# Mutating a minibinder against a rubrerythrin diiron-binding domain

The target, a rubrerythrin diiron-binding domain-containing protein from a Gemmatimonadota bacterium: MPFVTIREILHKVEGFHEEFGTRLQAAEKTATNSEAKMVLGFLGNHQRELAGLLATMDKESPETISTLNEWVQFDTEVEDPREFLRGFSVESDWSSREVVEAANKLDVCLFCLYKGLAKGSSTPKAQRLFARLARMEMDHQKARQTNQGYY

The starting design, a 91-residue minibinder: MDKEAIDKIFEEFISNVKKIFKKPPVSPRAFYIALNFFYVYVMLKRFKEGKLSDEDKKNVIKTIEKLIKEAPNFHPENKDVLKKVLKVIKN

Predicted structure:
């Protein structure tokens, strides 16, 4: 297995968030359900904010900066996180519930990627970084599911 | 309170929700708070249409009270409008 820096992996994840955000924003433009339209815009904007978080992660702390330069074995399950988007689509007549359900499937994929990277990391700092990212994805998923009942 | 005053309060709240949705926070807690604003928005639409059930009315009141307590840490500008929305729904 090739080794890559954590910075290189997170740059690829940044690309996933940008592409996912772009697709959600495009789907917002064609959505016919007004509530679904608002949720698509919100989720799309949120994906772009997550991409921004990853792009500026080296400004968080000295520990984070040091961790980003560490090496980790590349996960052979997925070469590029953008692959998670291969089957993603949104129909223009979807409800908010259908939008959230489809987005949550992709969040599961990203959560599993971060969890696997945490297990594959050789230092406690790298393990903590990926565990933090995995927890963040899980907590966003839980937040969306908590409100799913009124969709 | 007359219909024009109620409509102005709801328009102010809706505008604030749209602002929150334009730049969503990355922290999961703040993200959860933003989704609660969306829930209130949906329930207000049903209220205006005369479609808010008694059960949904009770739930949105609890959510607005929670937002009044918690949202000032994230969206302090919304506290006064949330209090106004609460008064409208309770009446």
């Amino acid at each position: 297995m090739p080794f890559v820096t954590i910075r290189e992996i997170l740059h690829k994840v940044e690309g996933f968030h940008e592409e996912f955000g772009t697709r959600l924003q495009a789907a917002e433009k064609t959505a016919t359900n007004s509530e679904a339209k608002m949720v698509l815009g919100f989720l799309g904007n949120h994906q772009r904010e997550l991409a921004g978080l990853l792009a500026t992660m080296d400004k968080e702390s000295p520990e984070t900066i040091s961790t980003l330069n560490e090496w980790v074995q590349f996960d052979t399950e997925v070469e590029d996180p953008r692959e998670f988007l291969r089957g993603f689509s949104v129909e223009s007549d979807w409800s908010s519930r259908e939008v959230v359900e489809a987005a949550n499937k992709l969040d599961v994929c990203l959560f599993c990627l971060y969890k696997g990277l945490a297990k594959g990391s050789s230092t406690p700092k790298a393990q903590r970084l990926f565990a933090r990212l995995a927890r963040m994805e899980m907590d966003h998923q839980k937040a969306r599911q908590t409100n799913q009942g009124y969709y | 309170m007359d219909k024009e005053a109620i409509d102005k309060i709801f328009e102010e709240f809706i505008s604030n929700v749209k602002k929150i949705f334009k730049k969503p926070p990355v922290s999961p807690r703040a993200f959860y708070i933003a989704l609660n604003f969306f829930y209130v928005y949906v329930m207000l639409k049903r209220f205006k249409e005369g479609k808010l059930s008694d059960e949904d009315k009770k739930n949105v009141i609890k959510t607005i009270e929670k937002l009044i307590k918690e949202a000032p840490n994230f969206h302090p500008e919304n506290k006064d409008v949330l209090k106004k929305v609460l008064k409208v729904i309770k009446n």

The site was mostly helical. On the target, one stretch ran from S34 to L50 and included the nonpolar M38 and F42 and the acidic E35 and E49. Another ran from M136 to Y151 and included H140, A143 and R144. The binder met this surface mainly with its second helix, helped by the end of its first helix and the connecting loop.

All structures and outcomes here were predicted by computer, and none was tested experimentally. Each variant was built on the best design so far and compared with it. Mutations always refer to the binder.

## F21H+Y32F

Binder F21, in the first helix, lay against target M38 and F42, its backbone hydrogen-bonded to target N45. Binder Y32, in the second helix, touched target A143 and T146.

The prediction for this variant was no gain and no loss, and the starting design stayed. Binder H21 kept the old contacts and added hydrogen bonds to the backbone of target M38 and F42, while binder F32 touched only target A143. The salt bridge to target E35 passed from binder K45 to R46. Gains and losses may have cancelled.

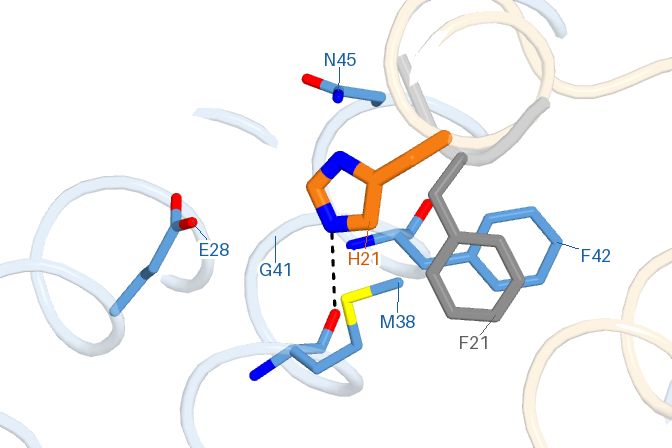
F21H near target M38, G41, F42 and N45, with the old side chain gray, the new one orange and the target's residues blue. Throughout, dashed lines are the polar contacts of just the one model drawn; the discussion ignores those that don't recur across predictions.

## P24M+K45E

Binder P24, in the loop, rested on target F42, N45 and H46. Binder K45, in the second helix, hydrogen-bonded to target S34 and formed a salt bridge with target E35.

Applied to the best design so far, the pair strongly disfavored predicted binding and was discarded. The binder could not be placed with confidence. Glutamate would put like charge beside target E35, and losing proline could loosen the loop; either might have been enough.

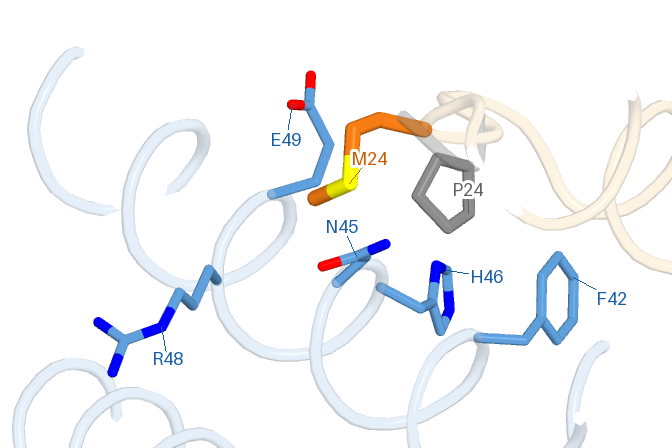
P24M beside target F42, N45, H46 and E49.

## A34I+Y41R

Both positions lay in the second helix, where binder A34 touched target F42 and binder Y41 covered target M38.

This variant was predicted to bind far worse and was set aside. No reliable bound arrangement emerged. Branched isoleucine may have crowded a space suited to alanine, and arginine may have been a poor cover for a nonpolar methionine.

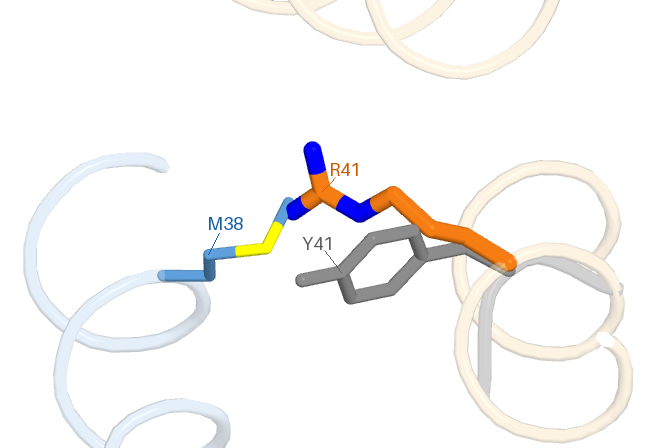
Y41R near target M38, with the variant laid onto the earlier design's pose.

## F38W+Y41V

Binder F38, in the second helix, nestled among target E35, M38, V39 and Y151. Binder Y41 lay nearby on target M38.

Computationally, the variant compared very unfavorably with the best design so far and was rejected. Its position on the target was uncertain. Tryptophan may have been too bulky, or valine too short. Both variants lacking binder Y41 fared badly, which suggested that its ring mattered, although neither changed it alone.

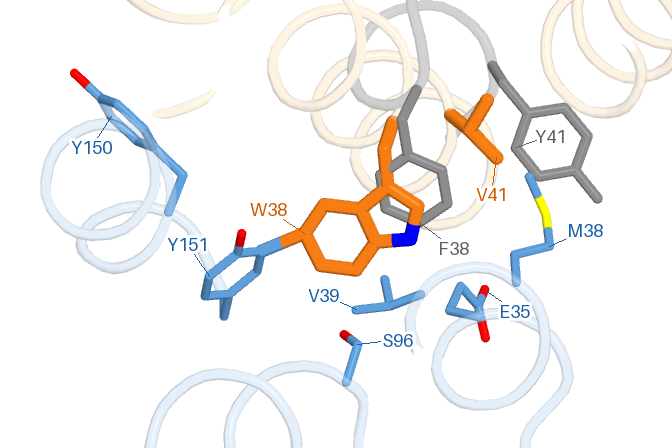
F38W+Y41V with target E35, M38, V39 and Y151.

## V42F+R46F

Late in the second helix, binder V42 sat against target E35, and binder R46 grazed target Y150.

With these mutations, the binder was predicted to rank far below the best design so far, so neither was kept. Binder F42 reached target E35 and M38, but binder F46 only brushed target E35. Binder F38 lost touch with that glutamate, and binder K22 lost its backbone hydrogen bond to target N45. Adding nonpolar bulk and removing positive charge near an acid plausibly suited this region poorly.

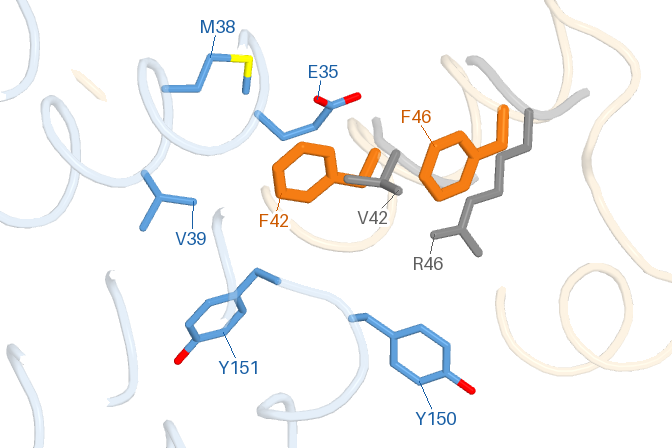
V42F+R46F near target E35, M38 and Y150.

## L35K+F38R

Binder L35, in the middle of the second helix, fitted against target F42, A143 and R144. Binder F38, a turn along, touched target E35, M38, V39 and Y151.

This variant was one to drop, with far worse predicted binding. It had no dependable placement on the target. Burying a charge costs it contact with water, and both new side chains would face partly nonpolar surfaces. The lysine might also have been repelled by target R144.

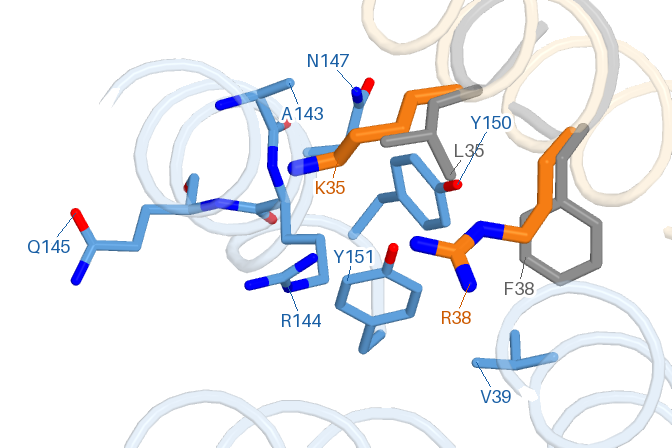
L35K+F38R near target V39, A143, R144 and Y151, with the variant laid onto the earlier design's pose.

## L35A+N36D

Binder L35 spanned target F42, A143 and R144, while its neighbor N36 made slight contact with target N147.

Applied to the best design so far, these mutations heavily disfavored computed binding and were abandoned. Binder A35 only skimmed target A143, and binder D36 only skimmed target T146. The loop contacts shifted too, with binder P24 leaving target F42 and binder K23 losing its salt bridge to target E49. Together with L35K, this suggested a need for a sizeable nonpolar side chain at binder position 35, though the aspartate may have contributed.

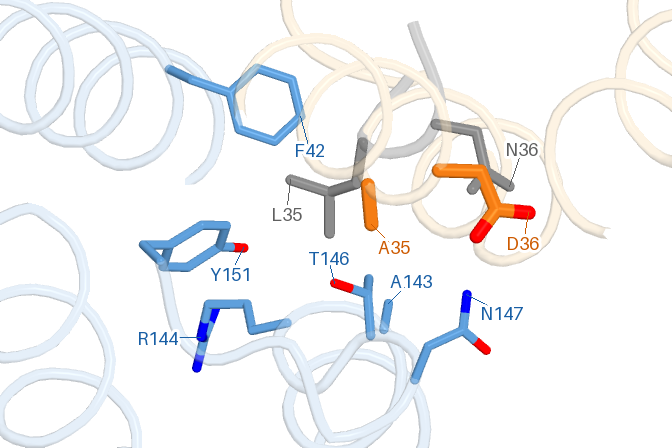
L35A+N36D near target F42, A143, R144, T146 and N147.

## A34S+K45R

Binder A34 lay against target F42, and binder K45 paired with target S34 and E35.

The variant was predicted to bind about equally well and was not carried forward. Binder S34 still touched target F42, and binder R45 preserved both the hydrogen bond and the salt bridge. Keeping one side chain small and the other positive apparently sufficed, in contrast to the variants carrying A34I or K45E.

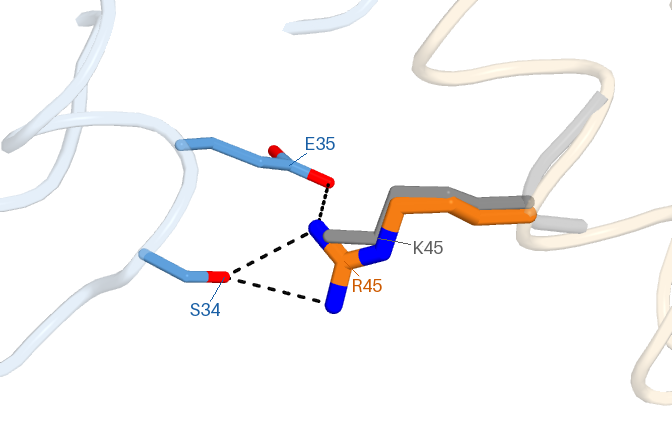
K45R with target S34 and E35.

## F31L+Y32F

Binder F31, early in the second helix, sat among target F42, H46, H140, A143 and R144. Binder Y32 touched target A143 and T146.

Computationally, this binder bound less favorably than the best design so far, which remained in place. Binder L31 no longer reached target R144, while binder F32 kept the tyrosine's contacts. The backbone hydrogen bonds to target N45 and the salt bridge to target E49 disappeared. Since Y32F had appeared in a neutral variant, the likelier cause was leucine filling the pocket less fully than a ring.

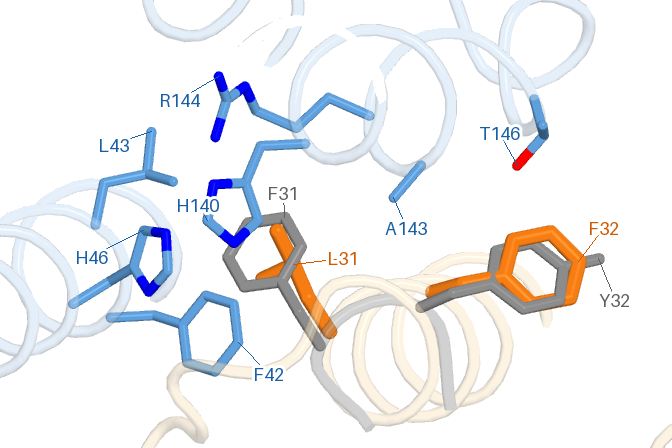
F31L+Y32F among target F42, H46, H140, A143, R144 and T146.

## K23Q+P28A

Binder K23, in the loop, formed a salt bridge with target E49. Binder P28, near the start of the second helix, lay on target M136, D139 and H140.

With this pair, the binder was expected to rank below the best design so far, and it was passed over. Binder Q23 merely brushed target F42, and binder A28 retained only target D139. The backbone hydrogen bonds to target N45 also went. Losing the charge pair or the proline ring's packing could each explain the decline.

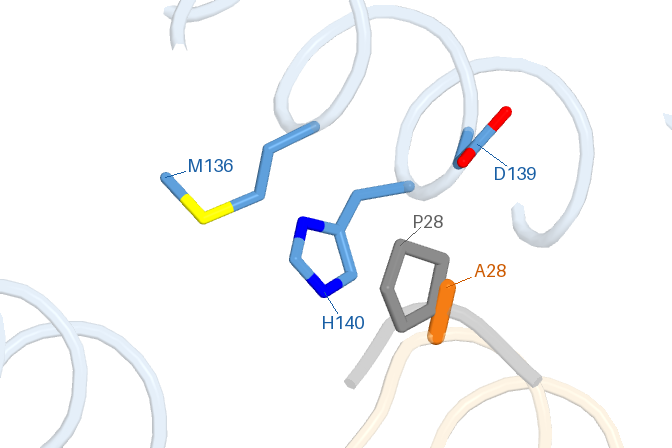
P28A near target M136, D139 and H140.

## F21H+P25A

Binder F21 covered target M38 and F42, and the backbone of binder P25, in the loop, hydrogen-bonded to target H46.

This variant was also dropped, as it was predicted to bind worse. Binder H21 again bonded to the target backbone but no longer packed against target M38. Binder A25 scarcely met target H46, and the salt bridge to target E49 was lost. F21H had been tolerated earlier, so suspicion fell on alanine altering the loop, or on the combination.

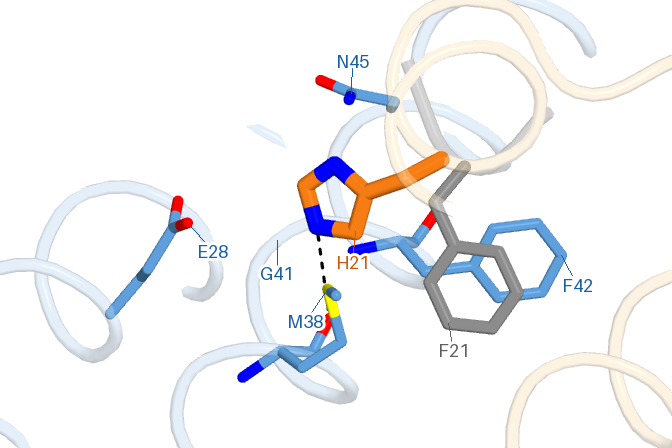
F21H near target M38, G41, F42 and N45.

## I14E+F31Y

Binder I14, in the first helix, had no lasting contact with the target. Binder F31 occupied the pocket formed by target F42, H46, H140, A143 and R144.

Applied to the best design so far, the pair favored predicted binding, and this variant took its place. Binder Y31 kept all the ring's contacts and added a hydrogen bond to target R144, while binder E14 stayed out of contact. Elsewhere, binder Y39 reached target N147 and binder P25 lost its hydrogen bond. Tyrosine plausibly suited a pocket with both nonpolar and polar walls, but an indirect effect of I14E could not be excluded.

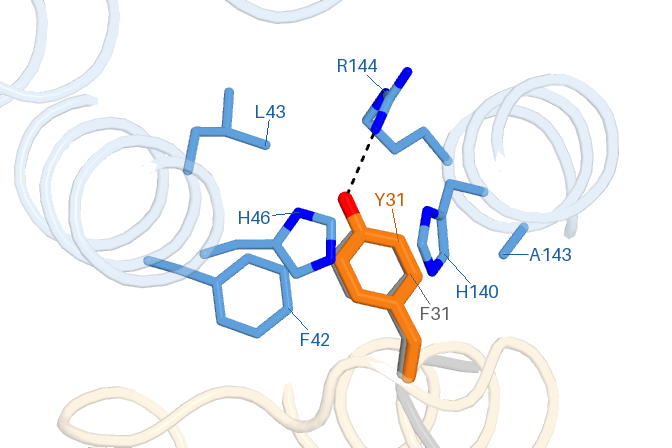
F31Y among target F42, H46, H140, A143 and R144.

## V26L+T63N

In the design now carrying I14E+F31Y, binder V26 in the loop touched target E49 and L50, its backbone hydrogen-bonded to target H140. Binder T63, in the third helix, grazed target N147.

The variant was predicted to bind about as well, and neither mutation was retained. Binder L26 kept the valine's interactions and extended to target L53, while binder N63 made no steady contact. Binder R46 gained a salt bridge with target E35. The contacts did not explain why these additions brought no benefit.

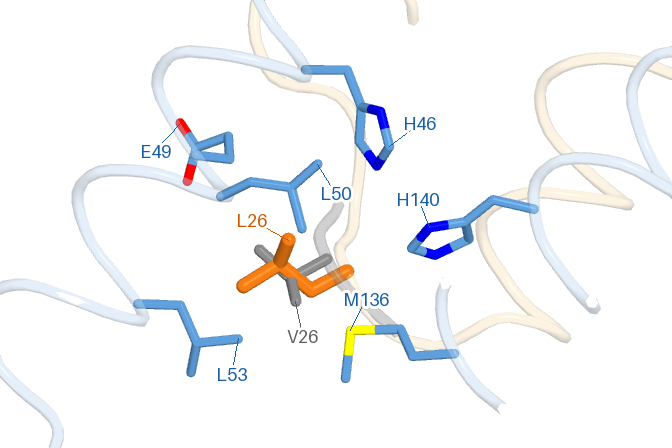
V26L near target E49, L50, L53 and H140.

## P25S+N59H

By now binder P25 had only glancing contact with target H46. Binder N59, in the third helix, did not consistently reach the target.

Computationally, this binder compared favorably and became the best design so far. Binder H59 packed against target Y150 and hydrogen-bonded to it, while binder S25 remained marginal. Binder V17, V26 and F38 gained contacts with target M38, L53 and S96, respectively. Histidine, both aromatic and polar, is a natural partner for tyrosine and may have driven the gain. Serine could also have helped by reshaping the loop, so losing this proline was not always costly.

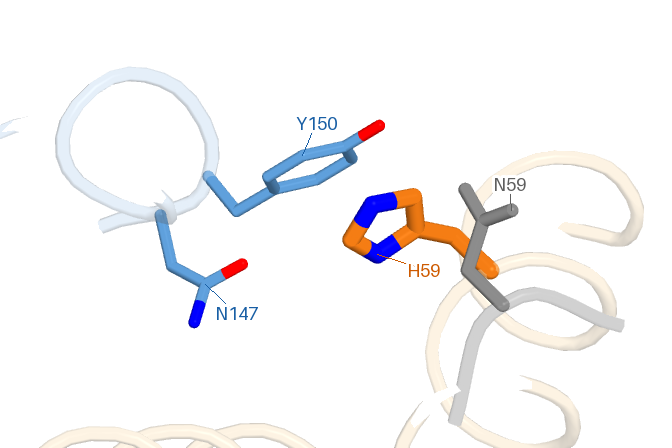
N59H with target N147 and Y150.

## Y39S+K45R

Binder Y39, in the second helix, lay against target N147, Y150 and Y151. Binder K45 engaged target S34 and E35.

With these mutations, the binder was predicted to rank alongside the best design so far, and they were not adopted. Binder S39 kept target N147 and exchanged ring packing for a hydrogen bond to the backbone of target Y150. Binder R45 held its salt bridge but lost target S34. Binder R46 switched from the backbone of target Y150 and Y151 to target E35. New polar contacts may have offset those lost.

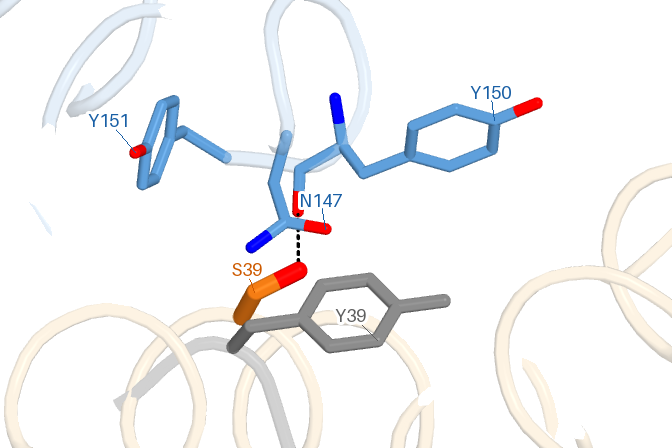
Y39S near target N147, Y150 and Y151.

## The resulting design

The best design overall carried I14E+P25S+F31Y+N59H: MDKEAIDKIFEEFESNVKKIFKKPSVSPRAYYIALNFFYVYVMLKRFKEGKLSDEDKKHVIKTIEKLIKEAPNFHPENKDVLKKVLKVIKN

It was predicted to bind far better than the starting design, with a confidently modelled interface.

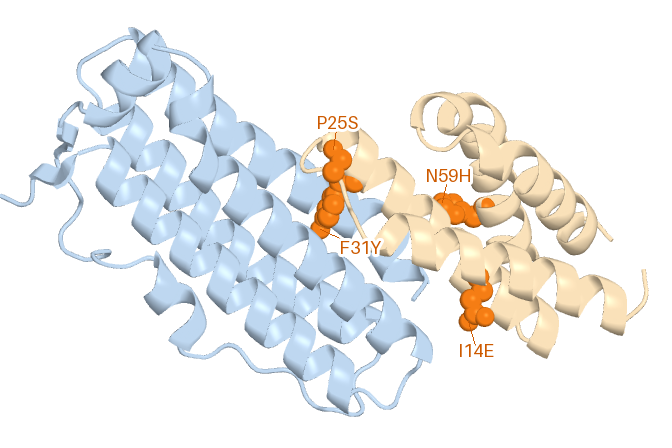
The whole final complex, with the target pale blue, the binder pale orange and side chains that differ from the start as orange spheres.

## What this target wants from a binder

Because mutations came in pairs, preferences at single positions remained inferences. The predictions favored a largely nonpolar face on the binder's second helix: an aromatic ring at 31, preferably tyrosine reaching target R144; a small residue at 34 against target F42; leucine at 35; phenylalanine at 38; and tyrosine at 41 over target M38.

Around this core, they favored lysine or arginine at binder position 45 facing target E35, histidine at 59 against target Y150, and keeping binder K23, P24 and P28. Binder positions 25, 26, 32 and 39 appeared more forgiving.

They disfavored variants that put charge into the nonpolar face, shrank binder residues 31, 35 or 41, added bulk at 34, 38 or 42, or placed an acid opposite target E35.